A tryptophan on one strand of the target anchors the site, with a leucine beside it and acidic residues and an arginine nearby. The target is a DUF7352 domain-containing protein from Rhodococcus, possibly just one domain of it, and the binder is a nanobody. All structures and binding effects here are model predictions, so experiments might show something different.

Target: MHGPAAPVPAIHTSDYGIGDRAVRTRTIHRVNFEITDTVTVDLPTGARLLHVAPCRQHPDRRIDLWYECRVGVPARPHTLHVEGTGHPIVDDALYVGTVVASNGLVWHVYLDARLAQEVVLP

Starting nanobody: EVQLQESGGGLVQAGGSLRLSCAASGSISDYSWLGWYRQAPGKQREVVAVILSRGSTDYVDSVKGRFTISRDNAKNTVYLQMNSLKPEDTAVYYCNVYRGGGSSSEEWGKGTLVTVSS

Numbering runs sequentially along each chain rather than following an antibody scheme. Each variant mutates the working design, the best so far, and replaces it only if predicted to bind better.

### S56L in CDR2

Binder S56 hydrogen-bonds to target E83 and the G84 backbone, while its own backbone bonds to D37. If S56L is made, the nanobody is predicted to bind worse. Leucine keeps the backbone bond and rests against target E83, H87 and W107, but has no hydroxyl. The added packing apparently cannot repay the lost hydrogen bonds.

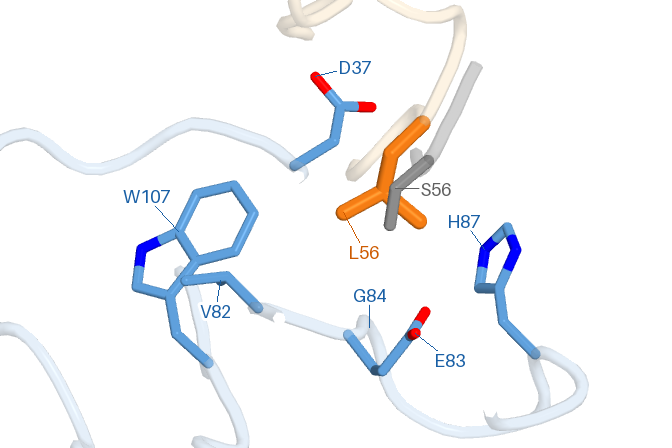
S56L among target D37, E83, G84, H87 and W107, with the old side chain gray, the new one orange and target residues blue. Only one of the repeated predictions is pictured each time, with dashes for its possible hydrogen bonds; the text follows the consensus of the predictions, so the two can differ.

### Y98M in CDR3

Binder Y98 lies against target R61. As for Y98M, predicted binding ends up weaker. Methionine still reaches R61, so the difference may be the quality of the contact: a flexible chain lacks the broad aromatic face that suits an arginine's flat, charged end.

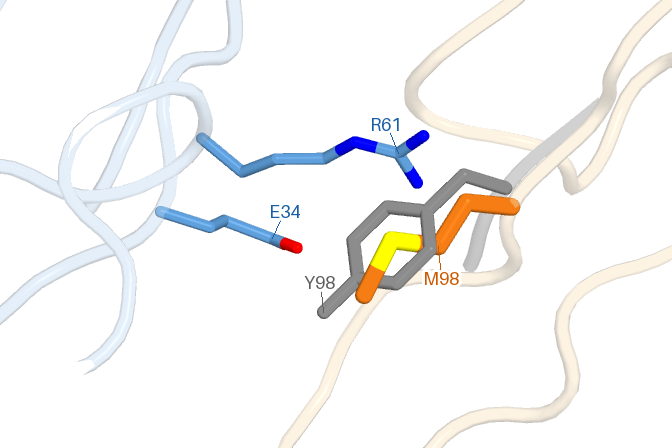
Y98M beside target E34 and R61.

### S32H in CDR1

Binder S32 hydrogen-bonds to target E34. Versus the working design, the S32H variant is predicted to be the stronger binder, and it is carried forward. Histidine sits against target E34 and T36 and bonds to the I35 backbone. CDR1 may now fit this stretch better, although that need not be the work of the ring itself.

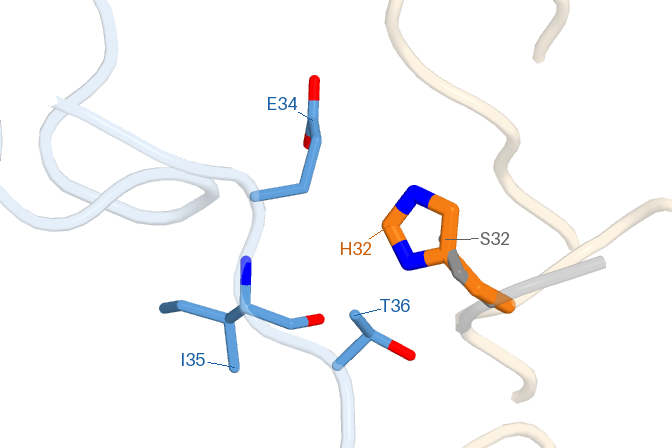
S32H beside target E34, I35 and T36.

### R54Q in CDR2

Binder R54 rests on target D37 and bonds to it through the backbone. With R54Q, the nanobody is a far weaker predicted hit. No reliable binding arrangement emerges, so the contacts cannot explain the drop. The result applies to this working design and may not reveal a general need for arginine.

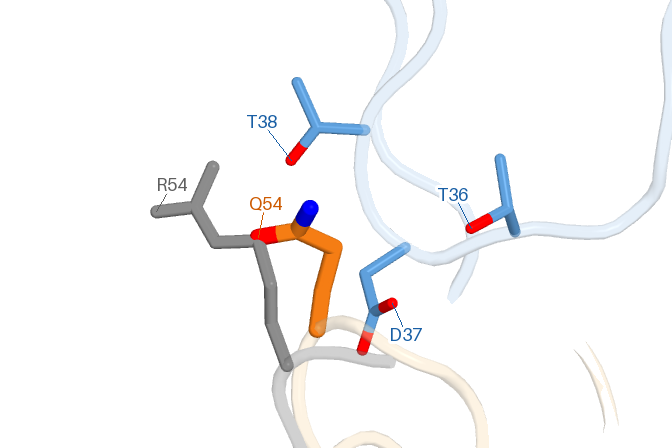
R54Q overlaid on the earlier design's pose, near target T36, D37 and T38.

### S53D in CDR2

Binder S53 hydrogen-bonds to target T36 and D37. The predicted consequence of S53D is that binding worsens. The nanobody docks differently, and the aspartate finds no lasting partner. A negative charge placed next to target D37 probably repels it where the small, neutral hydroxyl could donate a bond.

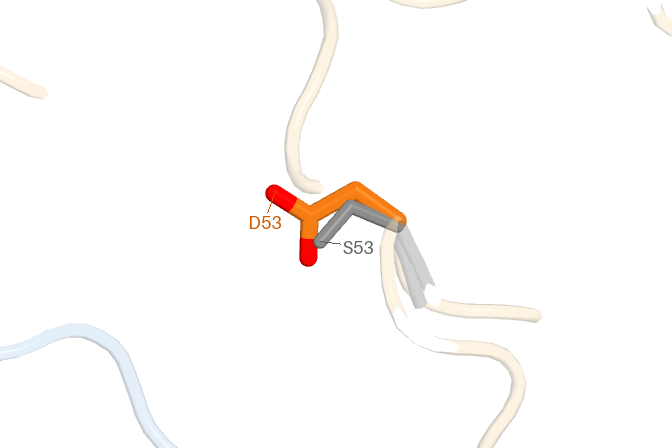
S53D, with the old binder overlaid on the new pose and no target residue close enough to draw.

### Y98Q in CDR3

Binder Y98 still presents its ring to target R61. If Y98Q is made, binding is expected to be far worse. Glutamine touches R61, but the salt bridge from binder E106 to that arginine disappears, as does the H32 bond to the target's I35 backbone. Tyrosine may help hold R61 in place for its other partners.

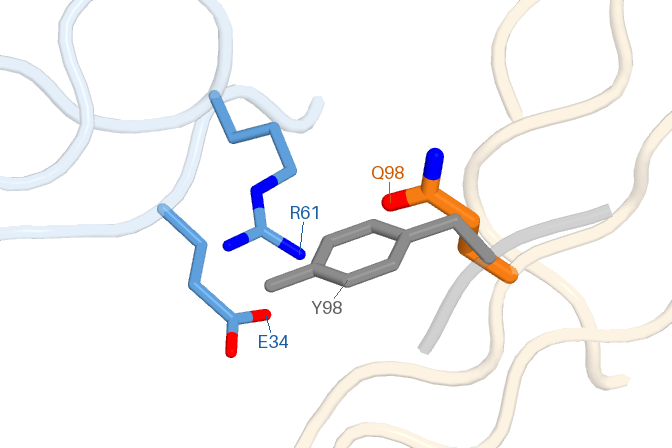
Y98Q beside target E34 and R61.

### W33Q in CDR1

Binder W33 spans target I35, R61, L105 and W107. As for W33Q, the nanobody ends up binding better in the prediction, and the working design becomes S32H+W33Q. Glutamine gives up L105 and W107 but stays against I35 and R61, hydrogen-bonding to both backbones and to the R61 side chain. This spot seems to offer polar partners that the bulky tryptophan left unused.

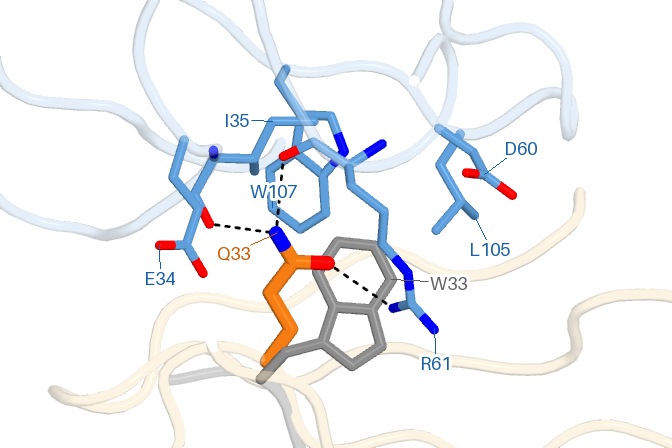
W33Q among target E34, I35, R61, L105 and W107.

### Y98L in CDR3

Binder Y98 now touches target E34 as well as R61. Next to the working design, the Y98L variant is modelled as the weaker binder. Leucine reaches only R61, and binder Q33 loses its packing and side-chain bond with that arginine. Hydrophobic bulk alone seems a poor substitute for the tyrosine ring.

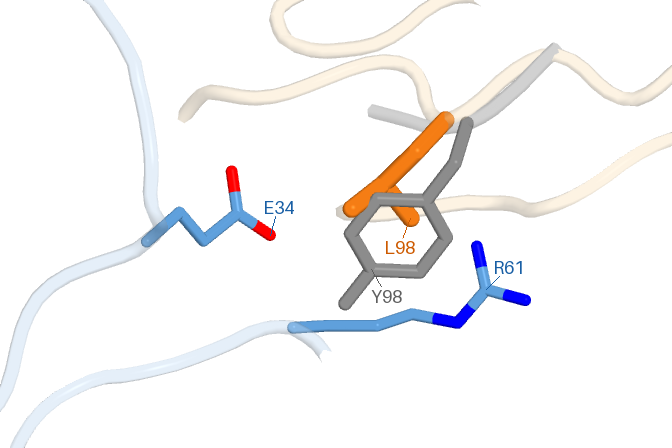
Y98L beside target E34 and R61.

### G101P in CDR3

Binder G101 only grazes target E34 and R62. G101P gives a comparable predicted hit and is not kept. Proline meets target H58 and binder Y98 gains a hydrogen bond to target E34, while binder H32 and G100 lose theirs. These exchanges may simply cancel out.

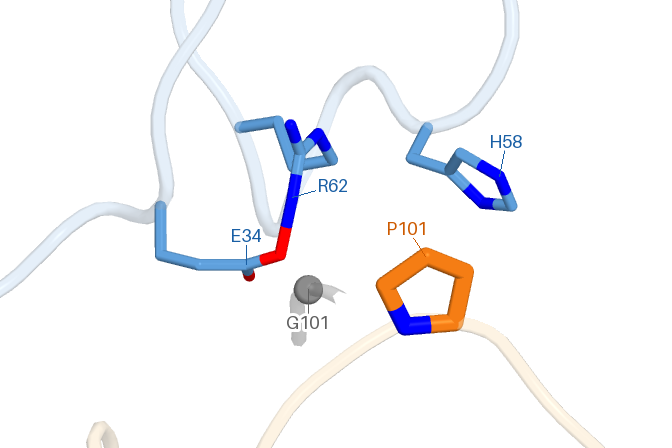
G101P near target E34, H58 and R62, with the old binder overlaid on the new pose.

### L52P in CDR2

Binder L52 nestles among target I35, T36, D37 and W107. Under L52P, predicted binding worsens sharply, and the model cannot place the nanobody with confidence. Proline probably fails to fill the space that leucine occupies, and its rigid backbone could also distort the CDR2 residues that grip target D37.

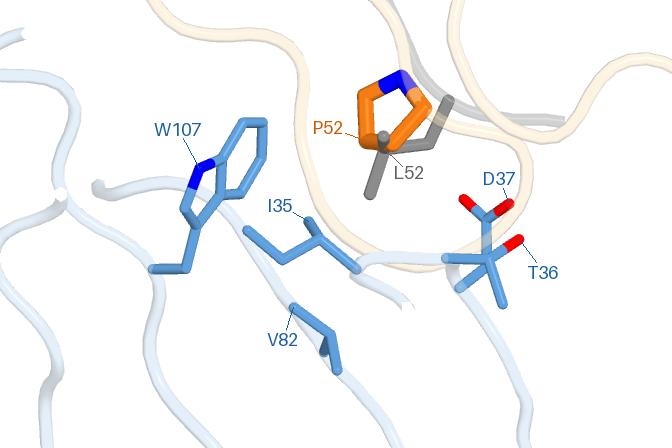
L52P overlaid on the earlier design's pose, among target I35, T36, D37, V82 and W107.

### G55N in CDR2

Binder G55 makes only marginal contact with target D37 and H87. If G55N is made, the nanobody is predicted to bind equally well, so glycine stays. Asparagine is just as peripheral. A side chain here likely has room to point into solvent, costing little and earning little.

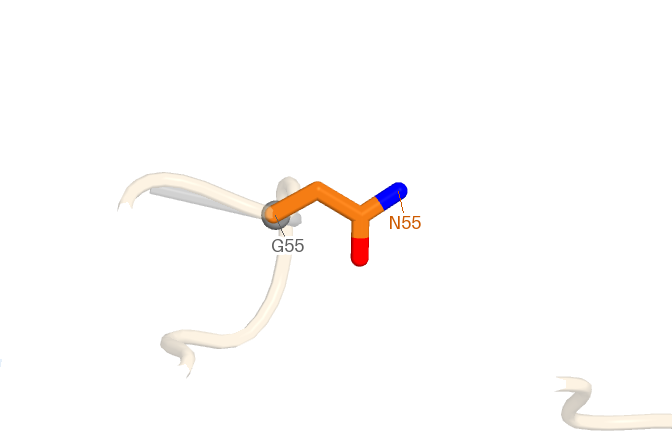
G55N, with no target residue close enough to draw.

### Y98E in CDR3

Binder Y98 lies across target E34 and R61. As for Y98E, computed binding ends up far worse, with no dependable docking arrangement. Glutamate might look like a partner for the arginine, but it removes the ring and probably brings negative charge too near target E34 and binder E106.

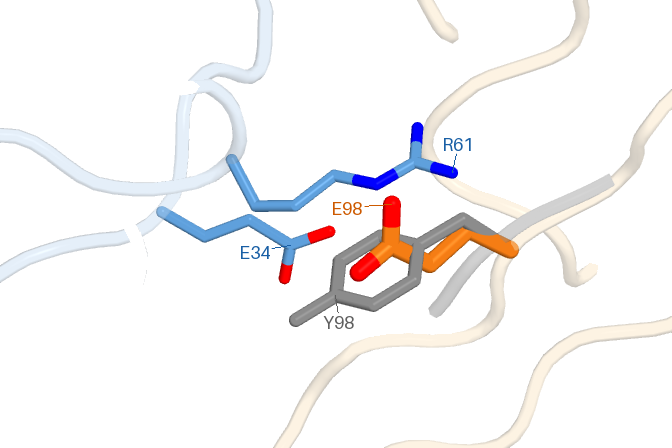
Y98E overlaid on the earlier design's pose, beside target E34 and R61.

### R54Q with Q33 present

Binder R54 keeps its contacts with target D37 and now also hydrogen-bonds to T38. Against the working design, the R54Q variant is predicted to be the stronger binder, making the working design S32H+W33Q+R54Q. Glutamine retains the D37 contacts and drops the T38 bond, while binder Y98 replaces H32 and G100 in bonding to target E34.

These shifts do not clearly explain the gain. The background of the earlier R54Q variant differs only in having W33, so the predicted effect of a mutation can reverse after a change elsewhere.

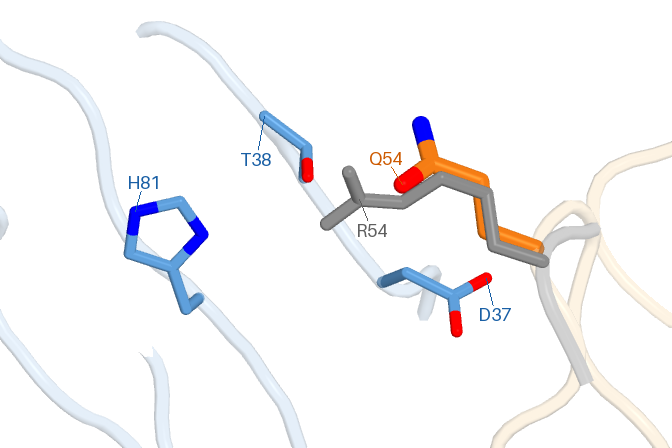
R54Q beside target D37, T38 and H81.

### Y98H in CDR3

Binder Y98 now hydrogen-bonds to target E34 while lying against both E34 and R61. With Y98H, the nanobody is a weaker predicted hit. Histidine keeps only the R61 contact, and binder Q33 no longer rests on target I35. Aromatic character alone appears insufficient, since this smaller ring lacks the reach of tyrosine and its hydroxyl.

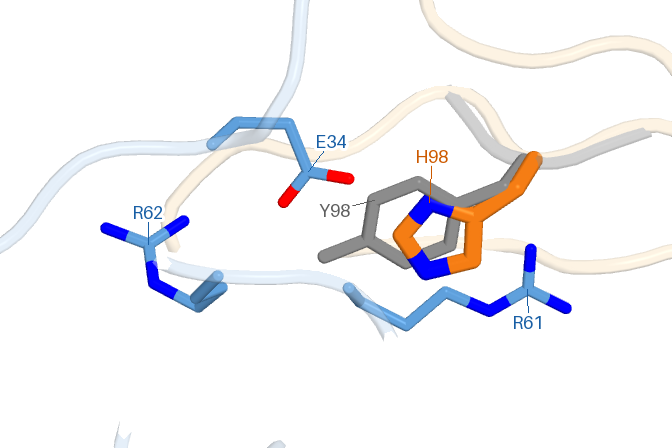
Y98H beside target E34, R61 and R62.

### T57V in CDR2

Binder T57 hydrogen-bonds to target H87 through both backbone and side chain. The modelled effect of T57V is that binding worsens. Valine loses those bonds and merely brushes target G84, T85, H87 and W107. Because threonine and valine are so alike in shape, the hydroxyl is the likely difference.

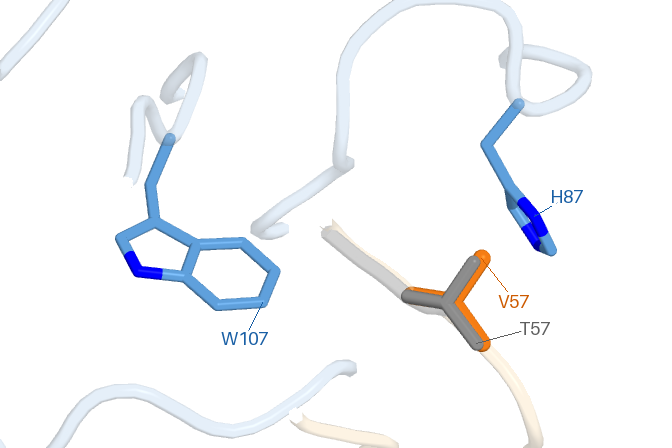
T57V beside target H87 and W107.

### G55K in CDR2

In this working design, the backbone of binder G55 bonds to target D37. If G55K is made, the nanobody is expected to bind about as well, and the mutation is not adopted. Lysine keeps that bond and forms a salt bridge with target E83, but binder S56 loses its own bond to E83. The new interaction seems to replace an existing one without adding to it.

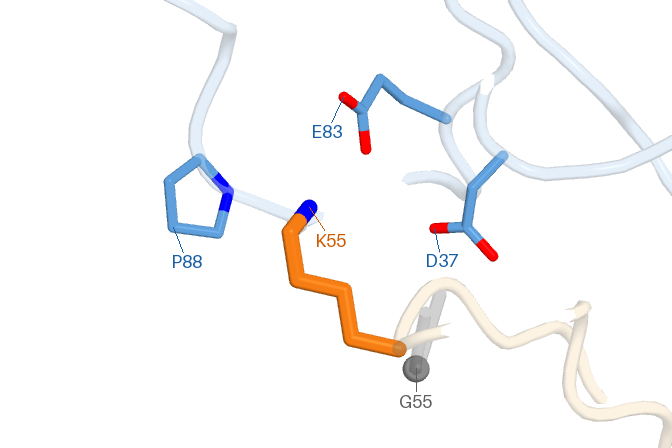
G55K beside target D37, E83 and P88.

### H32G in CDR1

Binder H32 leans on target E34 and T36, and its backbone bonds to T36. As for H32G, predicted binding ends up about the same, so histidine remains. Glycine loses the side-chain packing but keeps the backbone bond. This suggests that the earlier gain over serine owes more to how the backbone sits than to the histidine ring.

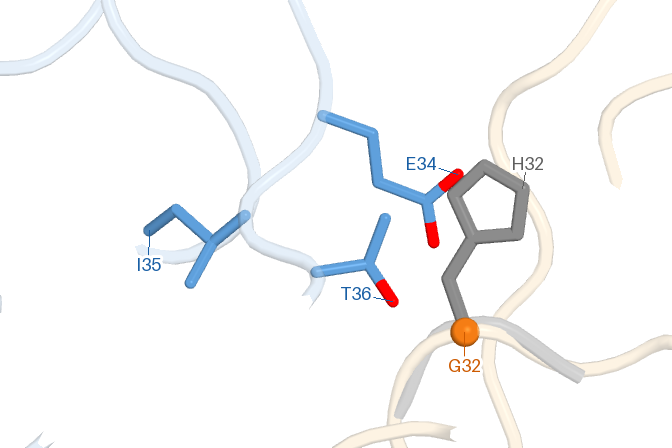
H32G beside target E34, I35 and T36.

### Y59K in CDR2

Binder Y59 scarcely reaches target L105. Compared with the working design, the Y59K variant is predicted to be an equally good binder and is not retained. Lysine stays similarly distant. Binder S56 and T57 gain some packing, and binder Y37 loses a bond to target R61, but position 59 itself seems to contribute little.

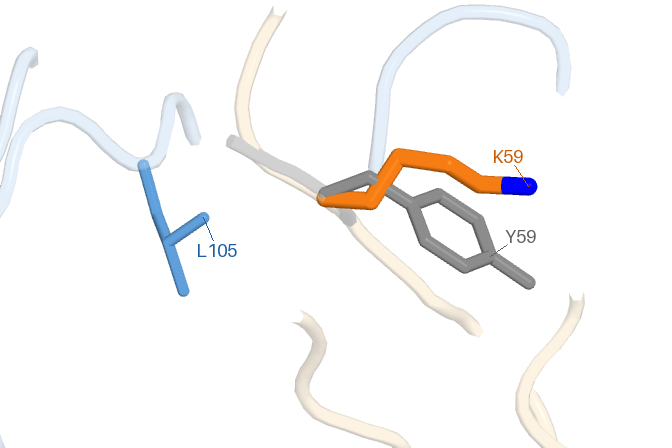
Y59K near target L105.

### L52F in CDR2

Binder L52 still sits among target I35, T36, D37 and W107. L52F yields a far weaker predicted hit, and no trustworthy complex is modelled. Phenylalanine is hydrophobic too, but probably too large and rigid for this space. Taken with the proline result, this points to a close fit around leucine.

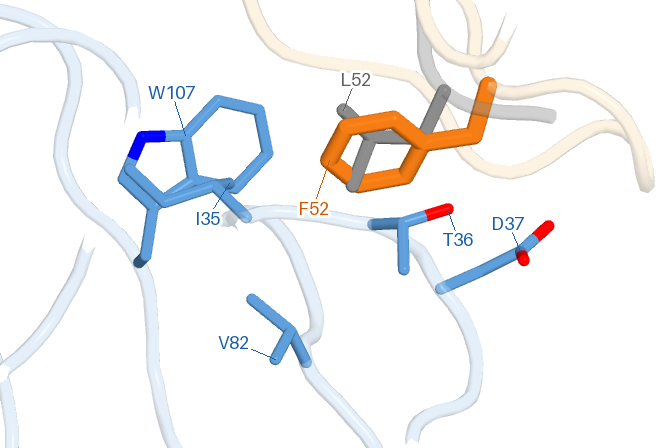
L52F overlaid on the earlier design's pose, among target I35, T36, D37, V82 and W107.

### The resulting design

The best design overall is S32H+W33Q+R54Q. It is predicted to bind far better than the starting nanobody, and its interface is modelled with confidence.

Final nanobody: EVQLQESGGGLVQAGGSLRLSCAASGSISDYHQLGWYRQAPGKQREVVAVILSQGSTDYVDSVKGRFTISRDNAKNTVYLQMNSLKPEDTAVYYCNVYRGGGSSSEEWGKGTLVTVSS

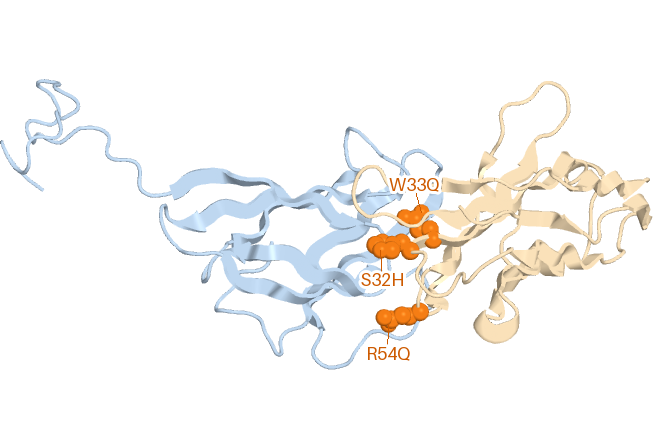
The whole final complex, with the target pale blue, the binder pale orange and the side chains that differ from the start as orange spheres.

### What this target wants

The predictions favor a snug hydrophobic center edged with hydrogen bonds. Leucine at binder position 52 fits between target I35 and W107. Binder V47, V50 and D58 cover the neighboring L105 and W107 surface, though no variant tests them.

Along CDR2, the favored side chains are small hydroxyl bearers: S53 for target T36 and D37, S56 for E83 and G84, and T57 for H87. The backbone from binder positions 53 to 56 also holds target D37. Glutamine is preferred to arginine at 54, but only in the background containing Q33.

Around target R61, the predictions favor glutamine at binder position 33 and tyrosine at 98, supported by binder Y37, N96 and E106. Tyrosine also reaches target E34 and outperforms every replacement tried. Position 32 does better with histidine than serine, and glycine does about as well as histidine. Binder positions 55, 59 and 101 tolerate the substitutions tried without a predicted gain.

The changes to avoid, by these predictions, are proline or phenylalanine at binder position 52, acidic residues at 53 or 98, any trade of the tyrosine at 98 for a smaller or nonaromatic side chain, and hydrophobic replacements for the hydroxyls at 56 and 57.